This site on an SH3 domain-containing protein from Paracoccus tegillarcae posed a problem of mixed chemistry. Its strands offered isoleucines and leucines, while the loops beside them carried aspartates, a glutamate and a lysine. A nanobody had to cover the greasy part without stranding those charges away from water. All structures and binding changes here were computed, not measured, with each mutant ranked by how well a prediction rated its interface.

Target sequence: MRRAHVSALLALTIATGCAAGSGAVVKGAGSDDLLKLRGGPGLDQEIIIGLPDGARLTRQNCVTNNGKVWCWVFLTEKPSVSGYVSADYLAHR

Starting nanobody: QVQLQESGGGLVQPGGSLRLSCAASGTILIGKQVGWYRQAPGKERELVASIFKGGITFYAESVEGRFTISRDNVKNTLYLQMNSLKPEDTAMYYCRDVFSDSWGQGTQVTVSS

Structure prediction before any mutation:
Amino acid sequence: MRRAHVSALLALTIATGCAAGSGAVVKGAGSDDLLKLRGGPGLDQEIIIGLPDGARLTRQNCVTNNGKVWCWVFLTEKPSVSGYVSADYLAHR
Amino acid sequence: QVQLQESGGGLVQPGGSLRLSCAASGTILIGKQVGWYRQAPGKERELVASIFKGGITFYAESVEGRFTISRDNVKNTLYLQMNSLKPEDTAMYYCRDVFSDSWGQGTQVTVSS
């Protein structure tokens, strides 16, 4: 068993909480409101689904449109649900 | 005009169960995100559970594991099964399209020891 010899460095690199670093949670939408997941980066874009505070997302690339930052995200538990959200409502997990 | 009619509330002892119903007319619930909200005296309204197409559901932390939202697309009716009820679940319960601007009359749930 020689994996630990060489793979220890690789395992540390792979296991460095990259999931935690890319993870996000919806925060600041309010108890009766929802963060809108949209088909494009802007308030004029079609709403796909509303996400309540505490919803767990995986964040990917972000773009700026009209001075607002929009990030492509997907639901961590159901990655087929994906789109843009305002970065103002994303917190680190 | 879309109309959503809540029913099924009542008085129940702690640990009991109730099933709330929300009958929709003037719209079809399929393809919409619909949910149950509640408001207790002196508190802000909160989203308790919502359901979207593909079976995607969200629950408030305070009710997860005890409440189940479901939808009957044939009857065009939304349900909230509430189990293991606690006094803090006492509230007026409302159903609605989560993007609507309007609220119905609601149905009162009272959990009293």

Numbering runs sequentially along each chain, not by an antibody scheme. At the start, the binder's CDR2 lay over target Ile49, Leu51, Pro52, Leu75, Lys78 and Val81. Its CDR3 met target Leu34, Lys36, Ile47 and Gly50, its CDR1 Gln33 hydrogen-bonded to the Gly50 backbone, and its framework reached target Ser31 and Asp32. Every substitution was made in the binder, on the best design so far, called the parent.

## Mutant 1

G54Q + F58T ranked far lower than the starting design. In CDR2, the Gly54 backbone had hydrogen-bonded to target Lys78, and Phe58 had covered target Ile49, Leu51, Pro52 and Leu75. The mutant could not be placed reliably. Threonine was probably too small and polar for that patch, though the glutamine may have contributed.

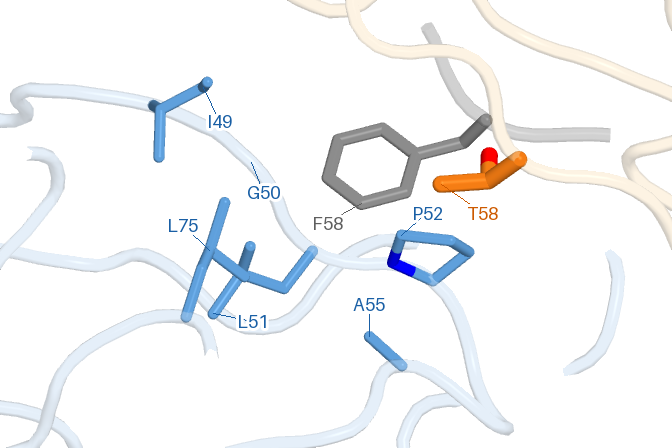
F58T beside target Ile49, Leu51, Pro52 and Leu75, with the old side chain gray, the new one orange and the target blue. The close-ups each come from a single predicted structure, whose polar contacts are dashed; the discussion ignores those that don't recur across predictions.

## Mutant 2

F52A + V98W gave a predicted gain and became the parent. In CDR3, Val98 had touched only target Leu34, whereas Trp98 also reached Lys36 and Gly50 and hydrogen-bonded to Asp33. An indole suits such a mixed surface, offering a broad face and an NH donor. Ala52 in CDR2 kept the phenylalanine's contact with target Ile49.

The pose shifted too. Binder Arg96 and Trp103 engaged target Asp32, binder Leu47 left Ser31 and Leu34 for Pro52, and binder Glu46 lost Ser31. The smaller alanine may have allowed this, so the credit belonged to the pair.

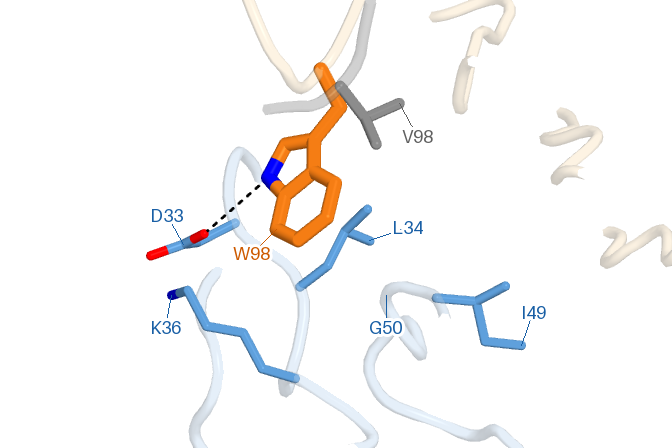
V98W with target Asp33, Leu34, Lys36, Ile49 and Gly50.

## Mutant 3

G31Y + K53R + G55D ranked higher again, and all three were carried forward. Neither position 31 in CDR1 nor 55 in CDR2 held a steady target contact, before or after. Lys53 had rested against target Ile48 and Ile49, while Arg53 only grazed those two and Glu46. Binder Trp98 added a contact with target Ile47, but the contacts offered little explanation for the gain.

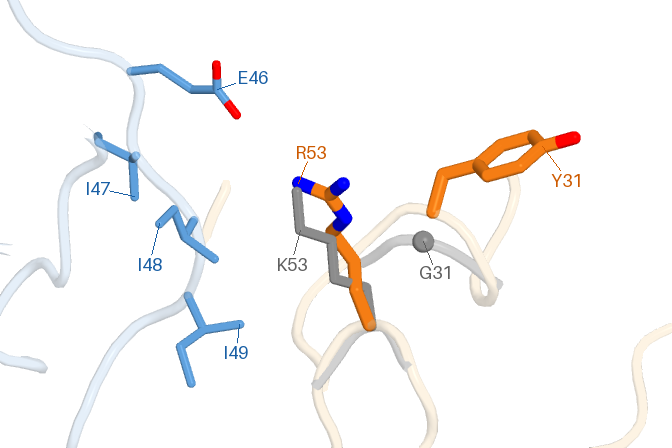
K53R and G31Y, shown with target Glu46 through Ile49.

## Mutant 4

R53F + F58I brought a large predicted loss, with no dependable pose. Arg53 had been making only light contact, while Phe58 covered four hydrophobic target residues. Isoleucine kept the greasy character at 58, so the flat ring's shape may have mattered, although the change at 53 clouded that reading.

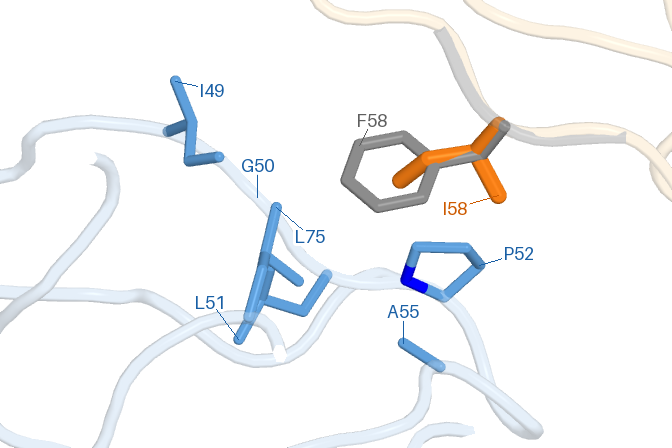
F58I laid onto the parent's pose, near target Ile49, Leu51, Pro52 and Leu75.

## Mutant 5

With R53Y + F58T, the ranking fell far below the parent's and the binding mode was again uncertain. Tyrosine removed a positive charge near target Glu46, and threonine removed the ring from the Leu51 and Pro52 patch. F58T had now failed with two different partners, making it the likelier culprit.

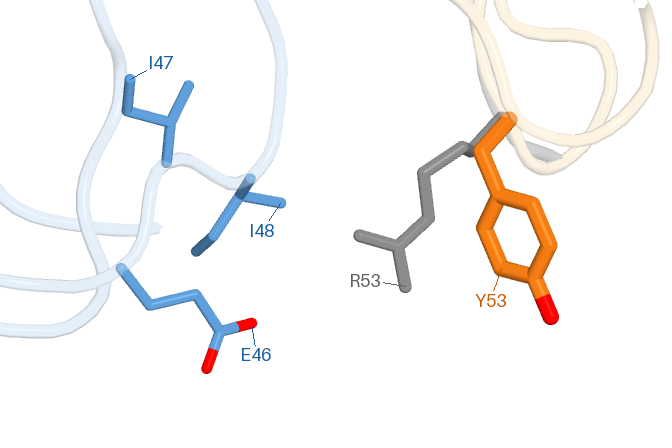
R53Y superimposed on the parent's pose beside target Glu46, Ile47 and Ile48.

## Mutant 6

R53S + I56Y also ranked far lower. In CDR2, Ile56 had sat against target Val81; Tyr56 kept that contact, added Lys78 and hydrogen-bonded to Ser80. Ser53 only brushed target Ile49. Binder Tyr37 picked up target Asp32, but Trp98 lost its bond to Asp33, suggesting that the new CDR2 contacts came at the expense of fit elsewhere.

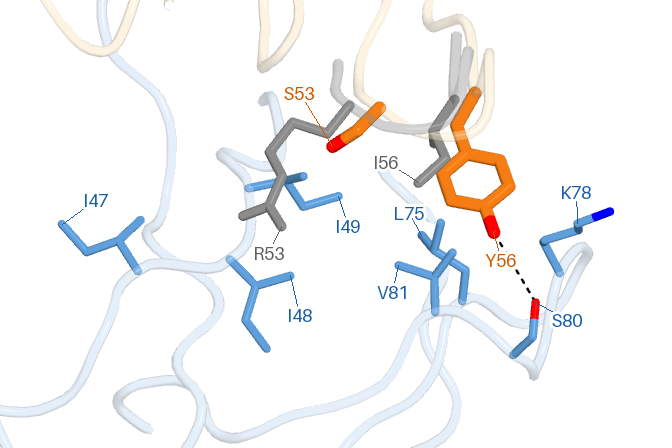
I56Y and R53S with target Ile48, Ile49, Lys78, Ser80 and Val81.

## Mutant 7

A large predicted loss followed F58S + F99I, which had no trustworthy pose. Phe99 in CDR3 had only skimmed target Ile47 in the parent, so it had little direct contact to lose. More plausibly, serine left the hydrophobic patch under Phe58 uncovered.

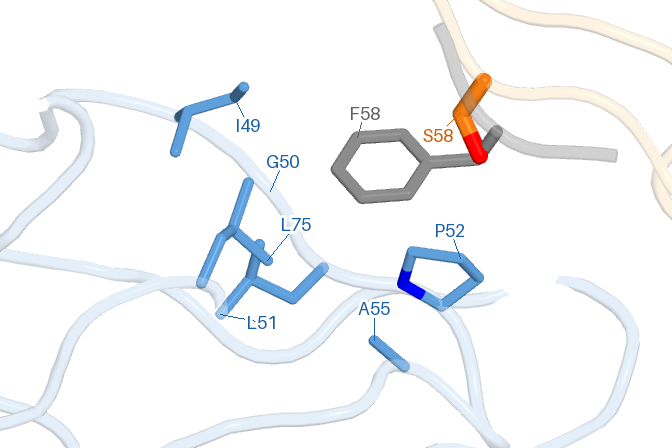
F58S facing target Ile49, Leu51, Pro52 and Leu75.

## Mutant 8

G54E + W98N ranked lower. Glu54 formed a salt bridge with target Lys78, which glycine had hardly reached. Asn98, however, kept only target Leu34, giving up the tryptophan's Asp33 bond and its contacts with Lys36, Ile47, Ile49 and Gly50. Binder Arg96 and Trp103 also let go of target Asp32, while Tyr37 and Leu47 gained contacts on that loop. An exposed salt bridge apparently could not repay so much lost packing.

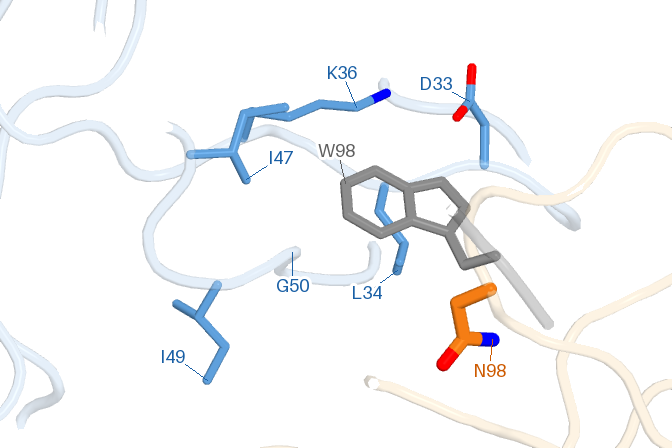
W98N among target Asp33, Leu34, Lys36, Ile47, Ile49 and Gly50.

## Mutant 9

R53V + I56E + W98F came out far lower and could not be positioned with confidence. Valine removed the charge at 53, glutamate put a charge where Ile56 had met target Val81, and phenylalanine lacked the NH needed to bond to target Asp33. Any of the three could have been responsible.

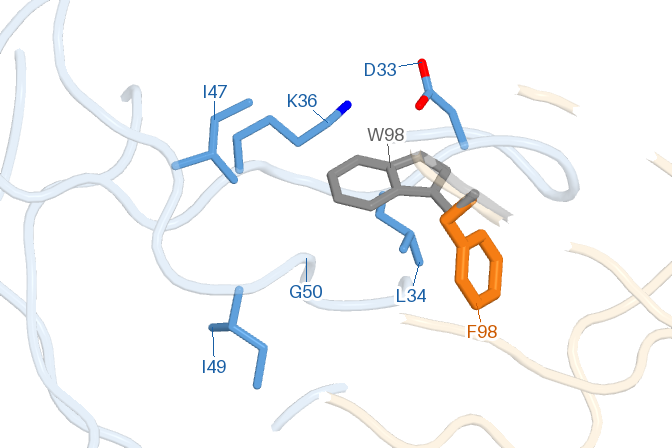
W98F with target Asp33, Leu34, Lys36 and Ile47.

## Mutant 10

I56V + F58L produced a large predicted loss, and no reliable complex emerged. Both substitutions were conservative, yet each trimmed a side chain that had lain on hydrophobic target residues, Val81 for the first and the patch around Leu51 for the second. As with F58I, hydrophobicity alone seemed insufficient.

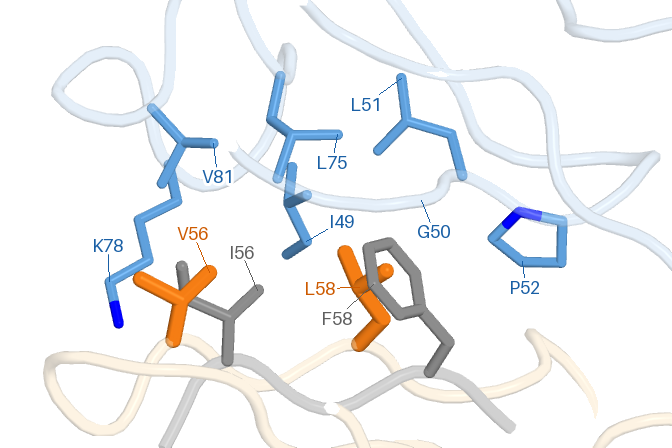
F58L and I56V near target Ile49, Leu51, Pro52, Leu75 and Val81.

## Mutant 11

R96Y + W98Y, both in CDR3, ranked far below the parent. Tyr96 leaned on target Asp32 but lost the arginine's hydrogen bond to its backbone, and Tyr98 reached only Leu34. In the framework, Tyr37 gained target Ser31 and Asp32, Arg45 lost Ser31, and Glu64 formed a salt bridge with target Arg56. A single ring evidently did not span what the indole had.

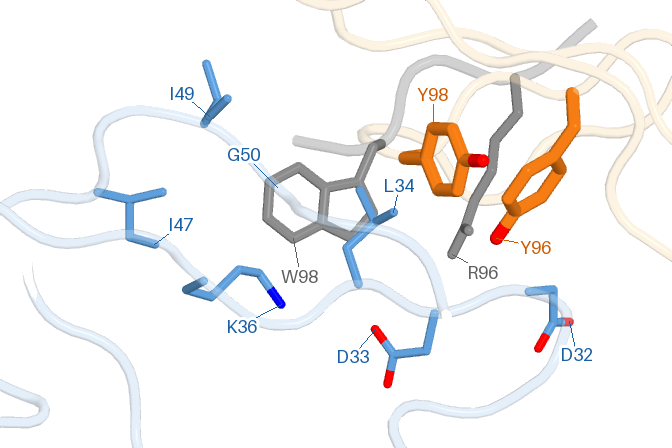
W98Y and R96Y with target Asp32, Asp33, Leu34 and Lys36.

## Mutant 12

For I56Y + F58Y, the predicted loss was large. Tyr58 retained only target Pro52 of the phenylalanine's four partners, and Tyr56 contacted Leu75 instead of Val81. The binder's Gly54 backbone bonded to target Lys78, but Trp98 lost its Asp33 bond and Trp103 left Asp32. The two bulkier, hydroxyl-bearing side chains may have unseated CDR2.

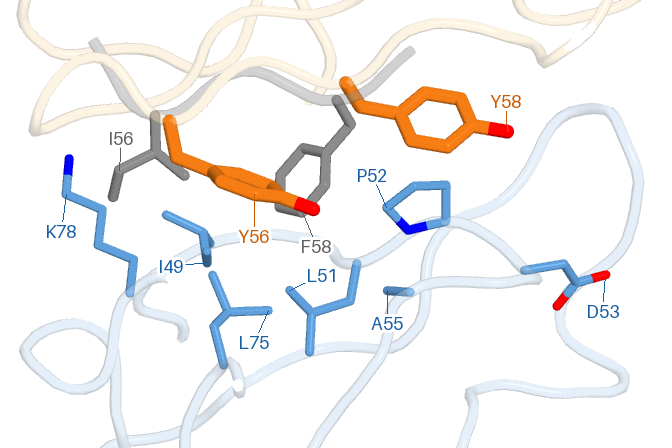
F58Y and I56Y with target Ile49, Leu51, Pro52, Leu75 and Lys78.

## Mutant 13

F58W + R96K ranked far lower. Trp58 kept all of the phenylalanine's partners and added target Ala55, while Lys96 preserved the hydrogen bond to the target's Asp32 backbone. The contacts did not explain this result, a reminder that touching more residues need not mean fitting better.

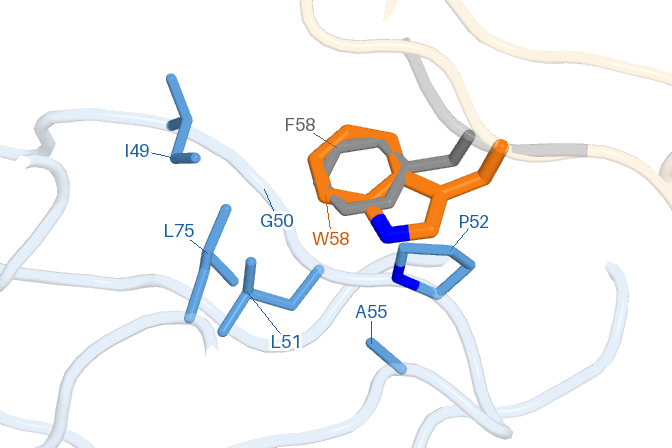
F58W against target Ile49, Leu51, Pro52, Ala55 and Leu75.

## Mutant 14

Q33T + R53T led to a large predicted loss and an unresolved pose. Gln33 in CDR1 had touched target Leu34 and Gly50 and hydrogen-bonded to the Gly50 backbone. Threonine was probably too short to reach that far, though the loss of Arg53 may also have counted.

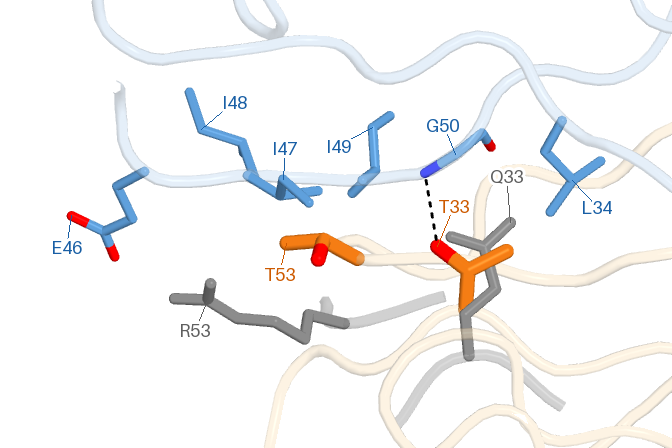
Q33T and R53T with target Leu34, Glu46, Ile48, Ile49 and Gly50.

## Mutant 15

Q33Y + F58S + W98L landed far lower, without a credible placement. It replaced the amide bonded to target Gly50, the ring over Leu51 and Pro52, and the indole bonded to Asp33. With all three CDRs altered together, little could be learned about any one position.

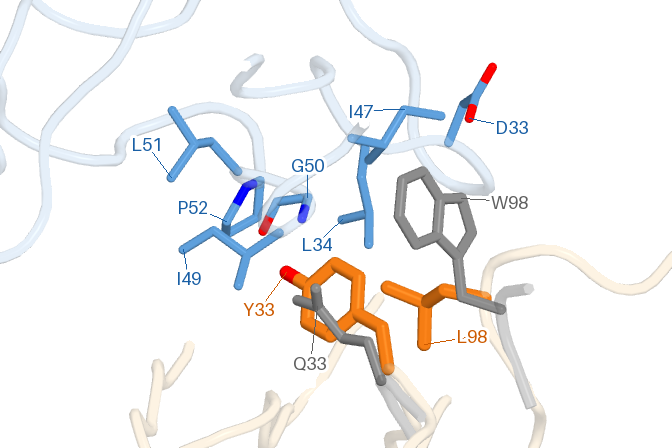
W98L and Q33Y overlaid on the parent's pose, with target Asp33, Leu34, Ile49 and Gly50.

## Mutant 16

R53K + F58W ranked lower. Lys53 settled against target Ile49, while Trp58 held Leu51, Pro52 and Leu75 but lost Ile49. Binder Tyr37 and Leu47 gained contacts with target Asp32 and Ser31, respectively, and Trp103 lost Asp32. This loss was milder than that of F58W + R96K, hinting that the lysine at 96 had carried a cost of its own.

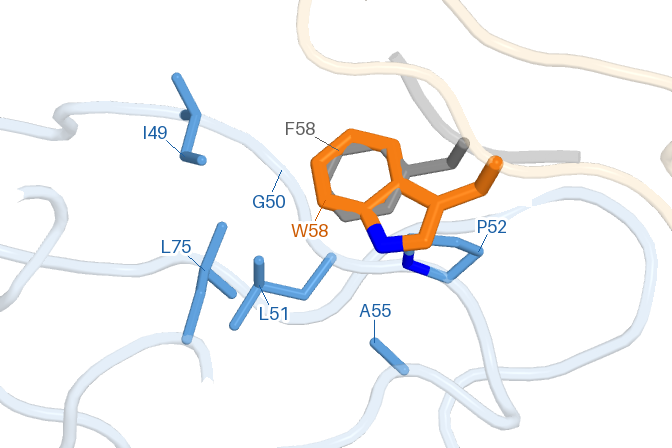
F58W with target Ile49, Leu51, Pro52 and Leu75.

## Mutant 17

I28S + K32L delivered a predicted gain and became the new parent. Neither CDR1 position touched the target steadily, before or after. Elsewhere, binder Tyr37 met target Asp32, the backbones of binder Leu47 and target Ser31 hydrogen-bonded, and Trp103 left Asp32. The same changes had appeared in the lower-ranked previous mutant, so they could not account for the gain. An indirect effect on the shape of CDR1 was one possibility.

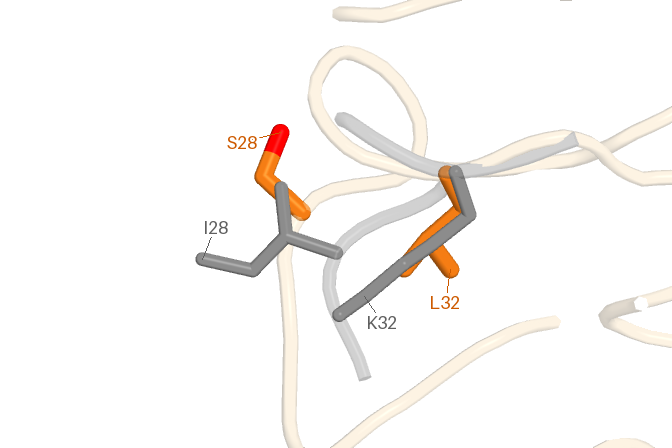
I28S and K32L, with no target residue near enough to be drawn.

## Mutant 18

A52D + I56V + W98L ranked far lower than that parent. Asp52 still touched target Ile49, but now placed a charge against a hydrocarbon side chain. Val56 traded target Val81 for Ile49, and Leu98 kept only Leu34. Binder Phe99 picked up target Leu34, Lys36 and Gly50, apparently without making up for the tryptophan, while binder Glu44 and Leu47 lost their bonds to Ser31.

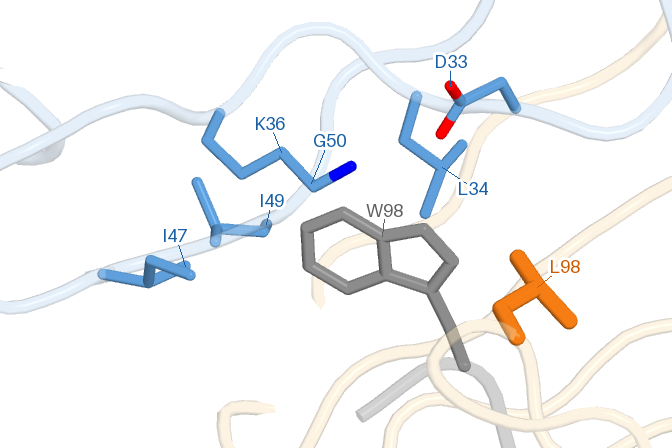
W98L with target Asp33, Leu34, Lys36, Ile47, Ile49 and Gly50.

## Mutant 19

R53E + F58E caused a large predicted loss and yielded no convincing pose. In this parent, Arg53 hydrogen-bonded to the backbone of target Ile48. Glutamate could not donate such a bond, and it brought a like charge toward target Glu46. At 58, a carboxylate would have paid heavily to shed water against the hydrophobic patch.

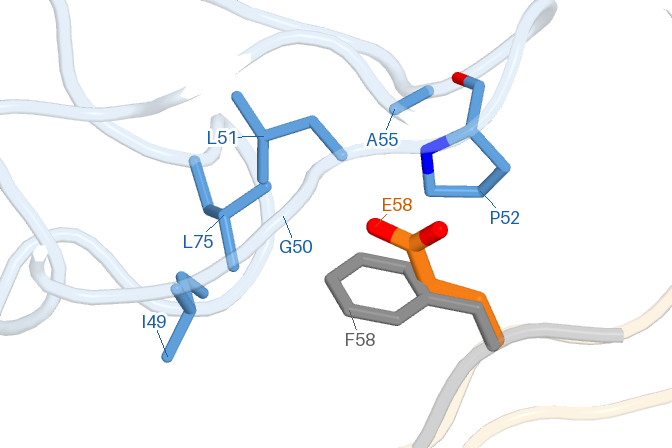
F58E laid onto the parent's pose beside target Ile49, Leu51, Pro52 and Leu75.

## The final design and the target's preferences

The best design was mutant 17, combining F52A + V98W, G31Y + K53R + G55D and I28S + K32L. It ranked far higher than the start and had a confidently predicted interface.

Final nanobody: QVQLQESGGGLVQPGGSLRLSCAASGTSLIYLQVGWYRQAPGKERELVASIARGDITFYAESVEGRFTISRDNVKNTLYLQMNSLKPEDTAMYYCRDWFSDSWGQGTQVTVSS

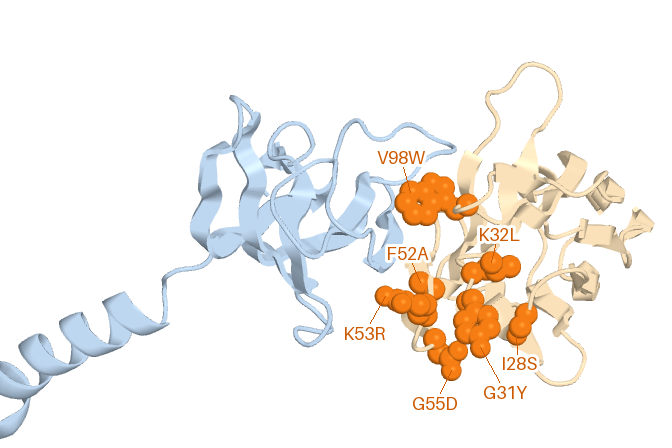
The final complex, with the target pale blue, the binder pale orange and the side chains that differ from the start as orange spheres.

No substitution was tested alone, so these preferences are inferences. The predictions favored two aromatic anchors on the binder. One was Phe58, over target Ile49, Leu51, Pro52 and Leu75. Every mutant with a nonaromatic residue there lacked a reliable pose, and those with tyrosine or tryptophan kept a pose but ranked lower. The other was Trp98, spanning target Leu34, Lys36, Ile47, Ile49 and Gly50 while bonding to Asp33. Wherever a smaller replacement could be placed, it reached only Leu34.

Around those anchors, the predictions favored side chains long enough to bond to the target's backbone: Gln33 to Gly50, Arg53 to Ile48 and Arg96 to Asp32. They also favored a small Ala52 against target Ile49 and an aliphatic Ile56 against Val81, with framework Tyr37, Glu44, Arg45 and Leu47 holding the target's Ser31 and Asp32 loop. By the same predictions, a design should avoid shrinking either anchor, putting acidic side chains against the hydrophobic surface, or accepting a new polar contact at the rim in exchange for packing at the center.